Design review of a minibinder against a DNA methyltransferase from a Chloroflexota bacterium

Target sequence: MVVRRRTRTGTAAASRGSAPEILGCIRTIPRGCVMSYGDIAACAGAASPRQVGSLLAGTDHAVPWHRVVHADGSLAAPDHERQRQMLMAEGVRFRGSRVDMASCRHRPSSDG

Starting binder sequence: SPSYKIYIVRLPGEVEIVQVYAPKGIFVSVVDDDELMVAVAEDKVPAEPFKVKVIDKNGNERIIEIDPNQ

Here is the predicted structure of the unmutated complex.
Amino acid sequence: MVVRRRTRTGTAAASRGSAPEILGCIRTIPRGCVMSYGDIAACAGAASPRQVGSLLAGTDHAVPWHRVVHADGSLAAPDHERQRQMLMAEGVRFRGSRVDMASCRHRPSSDG
Amino acid sequence: SPSYKIYIVRLPGEVEIVQVYAPKGIFVSVVDDDELMVAVAEDKVPAEPFKVKVIDKNGNERIIEIDPNQ
């Protein structure tokens, strides 16, 4: 993988979690799998979980945003039932109101 | 909380979708480069086929028609 700096201007080091990197990580989540906000942040290279949440709140990104959940499997979207039914349609298993993270948590490549 | 009807629509031709526009009450998640997962509250499902617009990475627009009764 050709690793490229995500920052261009010498601004604070927080720029490594750019929107393109975050969205790229989310695009890699396979059907029937999920990642947590923290998993996405680690994948995108130092992006905070909060930054991932703020980006997805924009709602105009063409990514499988329904596959992003909290680390404990709880749902984060404003309409939990919508996210739940989207995930269930893909075969994601639940334990009560939480995603069964052990059965479907995706582990992306560490070279991203 | 409402029940949702879920539609899965795969686009032909190996597109890479970068933007989606949907009518109010139509919620879309894009999976892979070429598939839409569309959620509509059951009491808001349109009676007629409805449309979602996608923009690919080259800026080309495509209109996707969804049959609510398939």

All structures, and all judgments of whether a mutation strengthened or weakened binding, were computed rather than measured.

The first variant, V18I+V31A, was predicted to help binding. On the binder's third strand, V31 had packed against target R67, whereas the smaller alanine only grazed P64 and R67. I18, on the second strand, remained marginal to target A62. Binder S29 gained packing on target M86, while binder Y4 lost a backbone hydrogen bond to target Q85. These contacts did not clearly explain the gain. Both mutations were kept in the parent sequence.

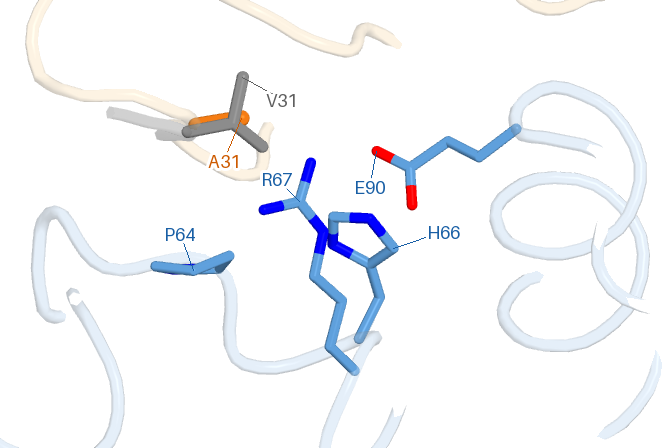
V31A near target P64, H66, R67 and E90, with the old side chain gray, the new one orange and target residues blue. Throughout, dashed lines are the polar contacts of just the one model drawn; the discussion ignores those that don't recur across predictions.

Our calculations indicated that V28I+A39E strongly disfavored complex formation. No reliable binding mode emerged, and the pair was dropped. Binder V28 had made a backbone hydrogen bond to target W65, and A39, on the fourth strand, had rested against target R82 and M86. Glutamate may have been too large and polar for that spot, despite the neighboring arginine.

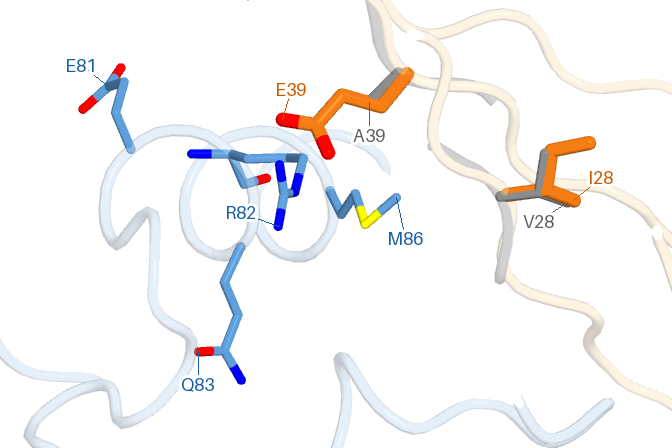
A39E and V28I laid onto the parent's pose, with target E81, R82, Q83 and M86.

Compared with the parent sequence, P2N+A31E showed a large loss of predicted affinity. It could not be placed with confidence and was discarded. The binder's loop residue P2 had only brushed target E81, and A31 had lain lightly against target P64 and R67. Nearby positive charge was apparently not enough to make glutamate useful, although P2N could also have been responsible.

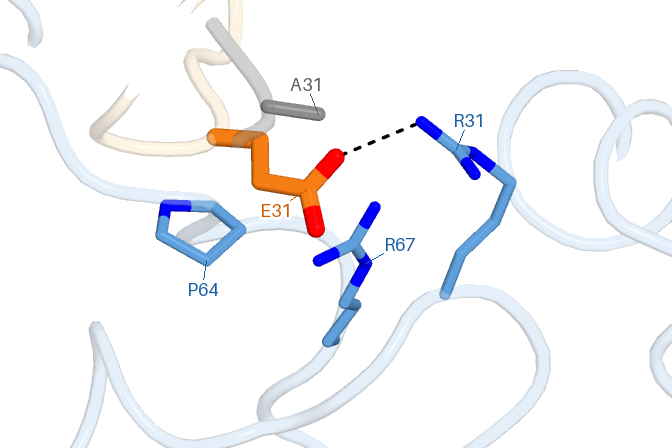
A31E beside target R31, P64 and R67.

Next came I8R+D67P, which improved predicted binding. On the first strand, I8 had made no lasting contact, but arginine reached the backbone of target A89 with a hydrogen bond, despite approaching the like charge of target R31. Binder loop position 67 stayed out of contact, and binder I17 gained packing on target A62. The new hydrogen bond may have helped, as may loop stiffening by proline. Both mutations were carried forward.

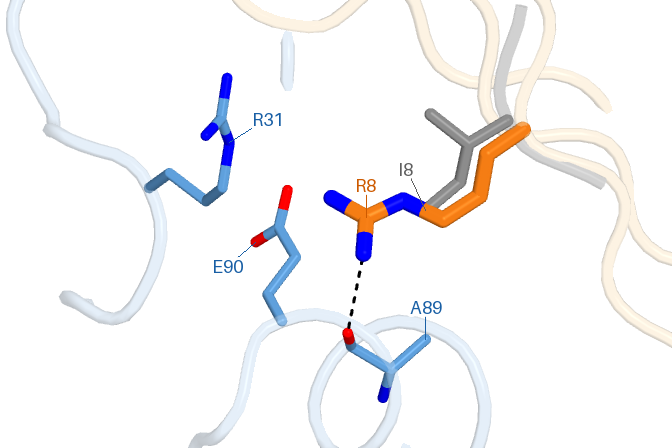
I8R with target R31, A89 and E90.

F27E+M37R was calculated to weigh heavily against complex formation, and the parent sequence stood. Binder F27, on the third strand, had packed on target R82, while M37, on the fourth, had lain against target H66, M86 and E90. The variant had no dependable pose, perhaps because charges replaced both nonpolar contacts.

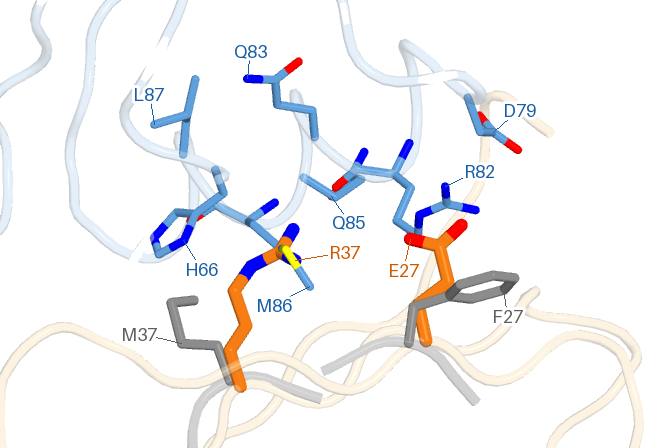
M37R and F27E overlaid on the parent's pose, with target H66, D79, R82, Q83, Q85, M86 and L87.

Relative to the parent sequence, Q19H+M37R lost much of its predicted affinity, gave no trustworthy pose and was rejected. Binder Q19, on the second strand, had only skimmed target D60 and A62. The shared M37R was therefore the likelier cause: a charged group may fit poorly where methionine packed, even with target E90 close by.

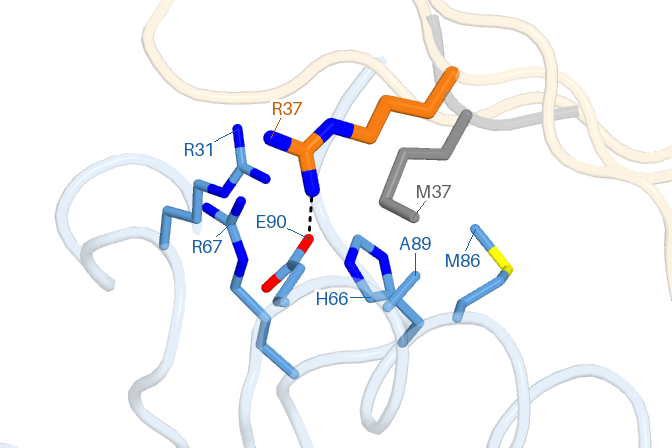
M37R among target R31, H66, R67, M86, A89 and E90.

The I6V+A31F variant was predicted to hurt binding badly and was not kept. No convincing complex formed in the model. Shortening I6, on the first strand, may have weakened its packing on target Q85 and M86, while phenylalanine may have crowded the space binder A31 occupied beside target P64, R67 and E90.

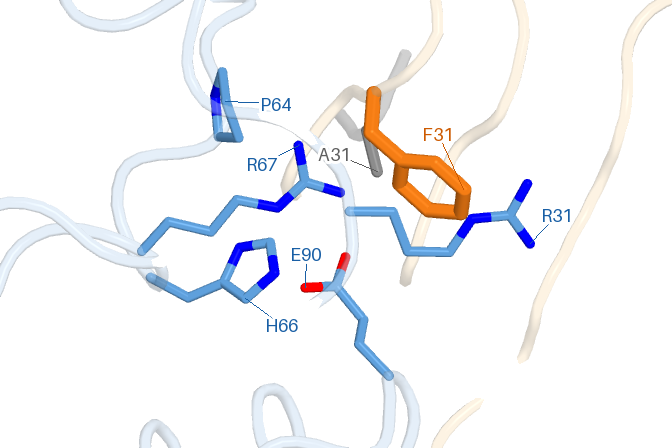
A31F with target R31, P64, H66, R67 and E90.

Calculations on I6Q+F27L pointed strongly against complex formation, so it was set aside. Its pose was uncertain. Glutamine put a polar group where binder I6 had met target Q85 and M86, and leucine replaced the ring lying on target R82. Together with I6V, this suggested a need for isoleucine's nonpolar bulk, though neither substitution was tested alone.

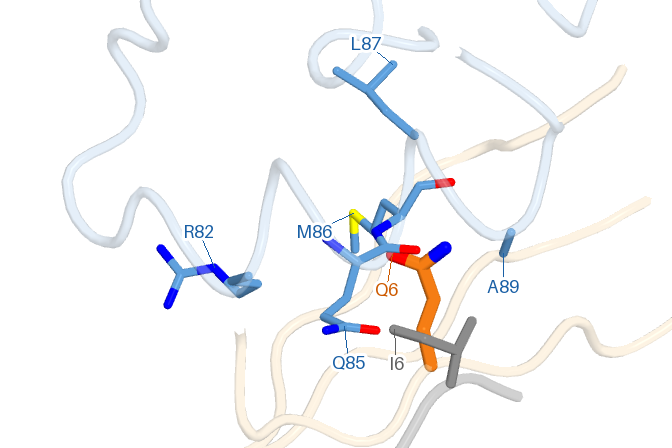
I6Q superimposed on the parent's pose, with target R82, Q85, M86, L87 and A89.

Against the parent sequence, G25D+F27S gained predicted affinity. Binder S27 still packed on target R82 and added a hydrogen bond to it, while loop position 25 remained out of contact. Binder A39 gained packing on target M86, as I17 and S29 lost theirs on target A62 and M86, respectively. A small hydroxyl may suit the arginine better than a ring, though G25D could have contributed. Both mutations were retained.

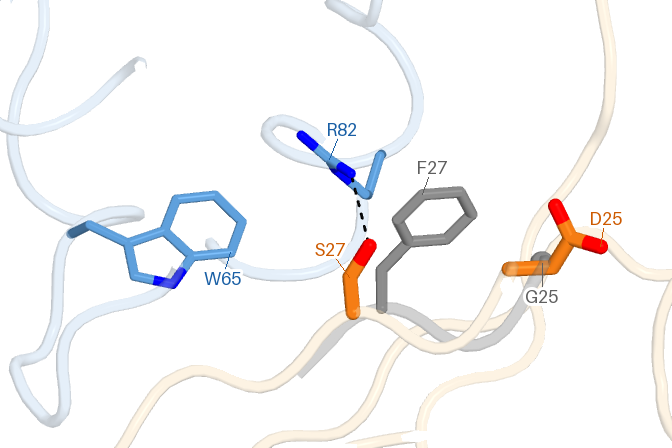
F27S and G25D with target W65 and R82.

The single mutation D32S helped predicted binding and joined the parent sequence. On the third strand, D32 had formed a salt bridge with target R67, whereas serine merely grazed target R31. However, binder A31 gained a backbone hydrogen bond to target R67 and binder V30 packed on target V63, although binder V20 left target A62. Giving up the salt bridge may have let the strand settle more favorably.

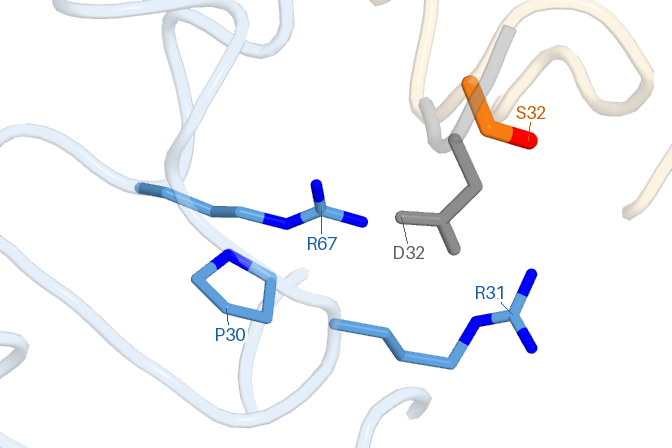
D32S near target P30, R31 and R67.

Our calculations showed that P2V+E35G disfavored complex formation, and it was dropped. Glycine removed the salt bridge from E35, on the fourth strand, to target R31, and binder A31 lost its hydrogen bond to target R67. Binder D34 took over the salt bridge, and binder V2 and Y4 gained backbone hydrogen bonds to target Q85, but these apparently did not compensate.

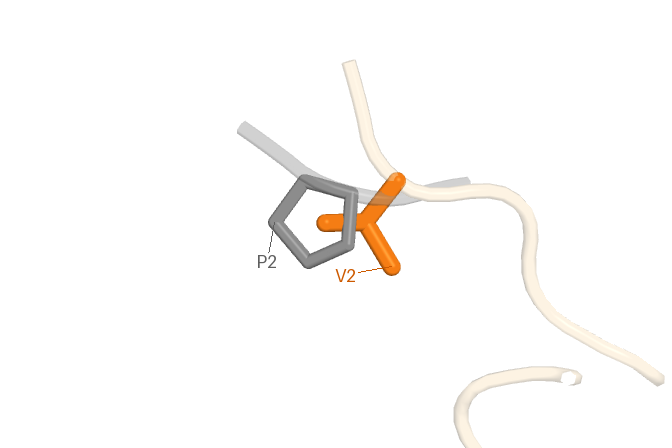
P2V, with no target residue close enough to be drawn.

Beside the parent sequence, E35F+A39S showed a steep fall in predicted affinity and was rejected. Phenylalanine gave up the salt bridge to target R31 and found no replacement contact. Binder S39 kept alanine's packing and hydrogen-bonded to target R82, but binder S27 lost its own bond to that arginine. The two serines may have competed for one partner.

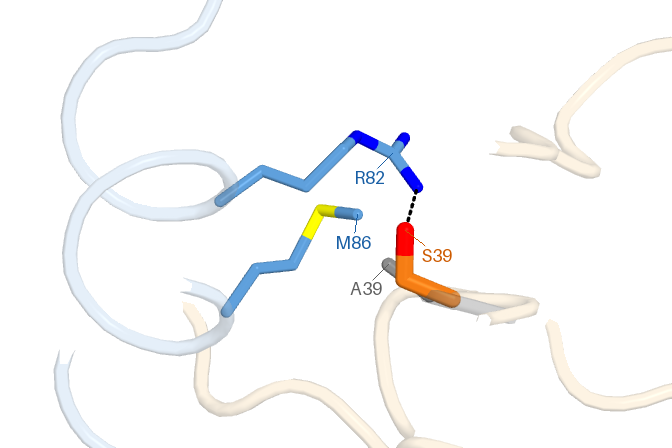
A39S against target R82 and M86.

Then came V28K+A39I, predicted to harm binding severely. Binder K28 lost the backbone hydrogen bond to target W65 and brought positive charge against target R82. Binder I39 still packed on target R82 and M86, but S27 lost contact with R82, and binder E16 lost its salt bridge to target R27. Repulsion and added bulk plausibly shifted the binder, despite new packing by V30 on target P64 and W65. Neither mutation was kept.

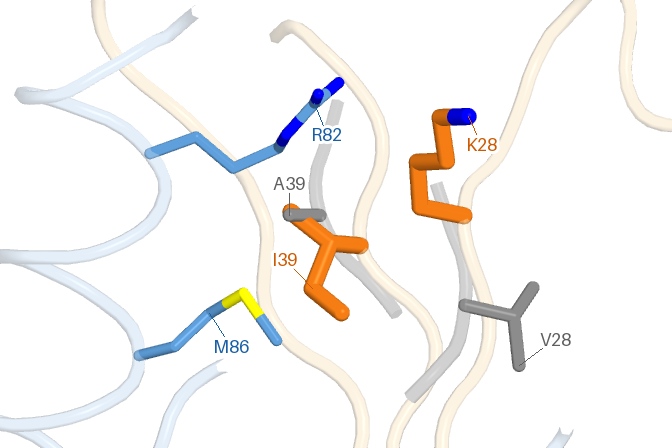
A39I and V28K with target R82 and M86.

By our calculations, Y4E+E16Y made complex formation less favorable, leaving the parent sequence unchanged. On the first strand, Y4 had spanned target E81, R82 and Q85, whereas glutamate engaged only R82, with a salt bridge. In the binder's loop, Y16 kept the packing on target R27 but lost the salt bridge there. Broad aromatic packing and charge pairing each seemed better placed where they had been.

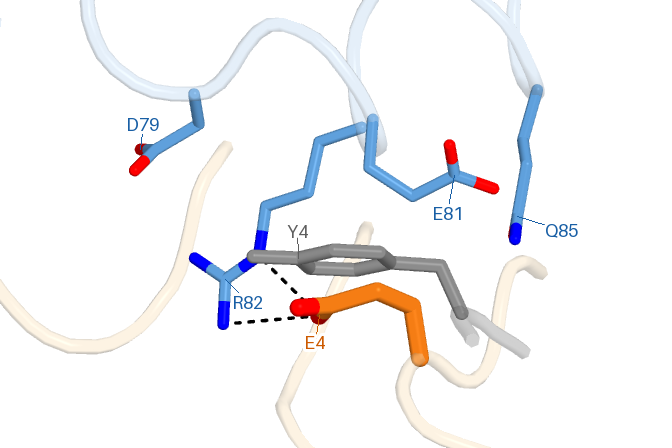
Y4E with target D79, E81, R82 and Q85.

In comparison to the parent sequence, V28P+E35N had lower predicted affinity and was discarded. Binder P28 preserved the backbone hydrogen bond to target W65, though proline often strains a strand. The shorter, neutral N35 hardly reached target R31. As with glycine and phenylalanine at this position, loss of the E35 salt bridge was a plausible cause.

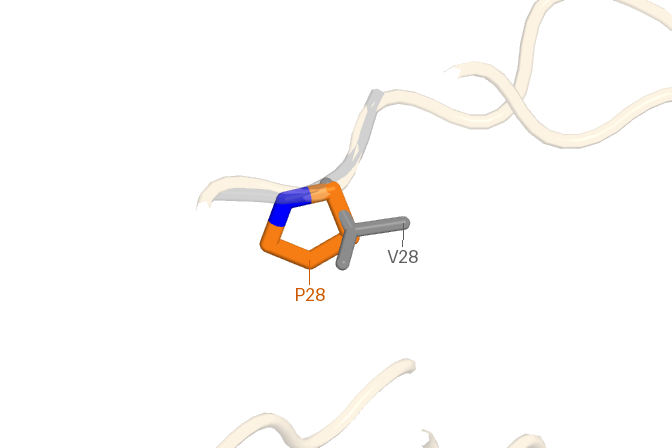
V28P, with no target residue near enough to be shown.

V30R+P67D was predicted to damage binding greatly and was not adopted. Binder R30 kept valine's packing on target A62 and V63 and its backbone pairing with V63, but approached the positive target R27. Binder I6 also lost its packing on target Q85 and M86. Repulsion seemed the likelier cause, although restoring the noncontacting loop aspartate may have mattered too.

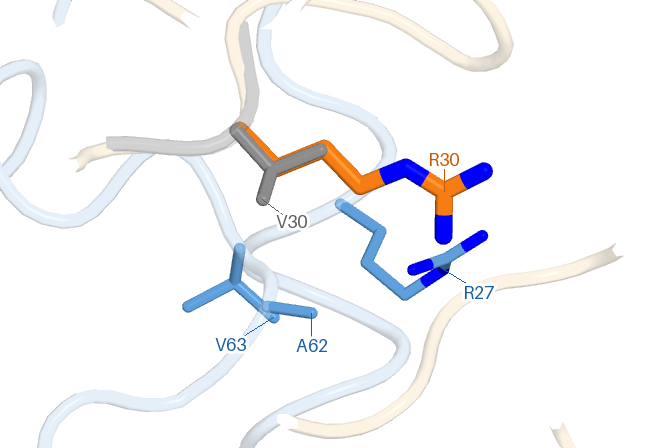
V30R with target R27, A62 and V63.

The best design overall carried V18I+V31A+I8R+D67P+G25D+F27S+D32S. It was predicted to bind far better than the starting binder, with a confidently modelled interface.

Final binder sequence: SPSYKIYRVRLPGEVEIIQVYAPKDISVSVASDDELMVAVAEDKVPAEPFKVKVIDKNGNERIIEIPPNQ

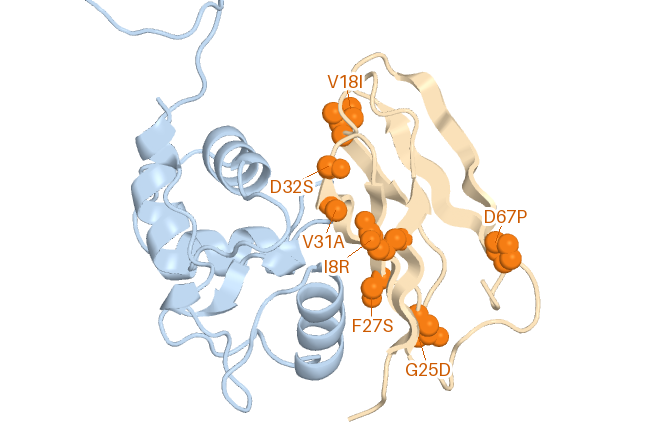
The final complex, with the target pale blue, the binder pale orange and side chains that differ from the start as orange spheres.

The predictions favored a binder whose third strand lay along target A62 to R67, with V28, V30 and A31 making backbone hydrogen bonds and S29 bonding to target V63, W65 and H66. That strand did best with compact side chains: valine at 28 and 30, alanine at 31, and serine at 32 and at 27, where it bonded to target R82. Against the target's helical surface from E81 to E90, the models favored an aromatic Y4, nonpolar I6 and M37, and a small A39. Binder E16 and E35 supplied acidic partners for target R27 and R31, and binder R8 was accommodated at the edge.

The changes to avoid, by these predictions, were positive charge at binder positions 28, 30 and 37, larger or polar residues at 39, bulky or acidic ones at 31, replacement of I6, and loss of the E16 or E35 salt bridge. Most of these preferences were inferred from paired mutations. Only D32S was isolated, and it showed that removing a salt bridge could improve predicted binding when the neighboring strand gained contact.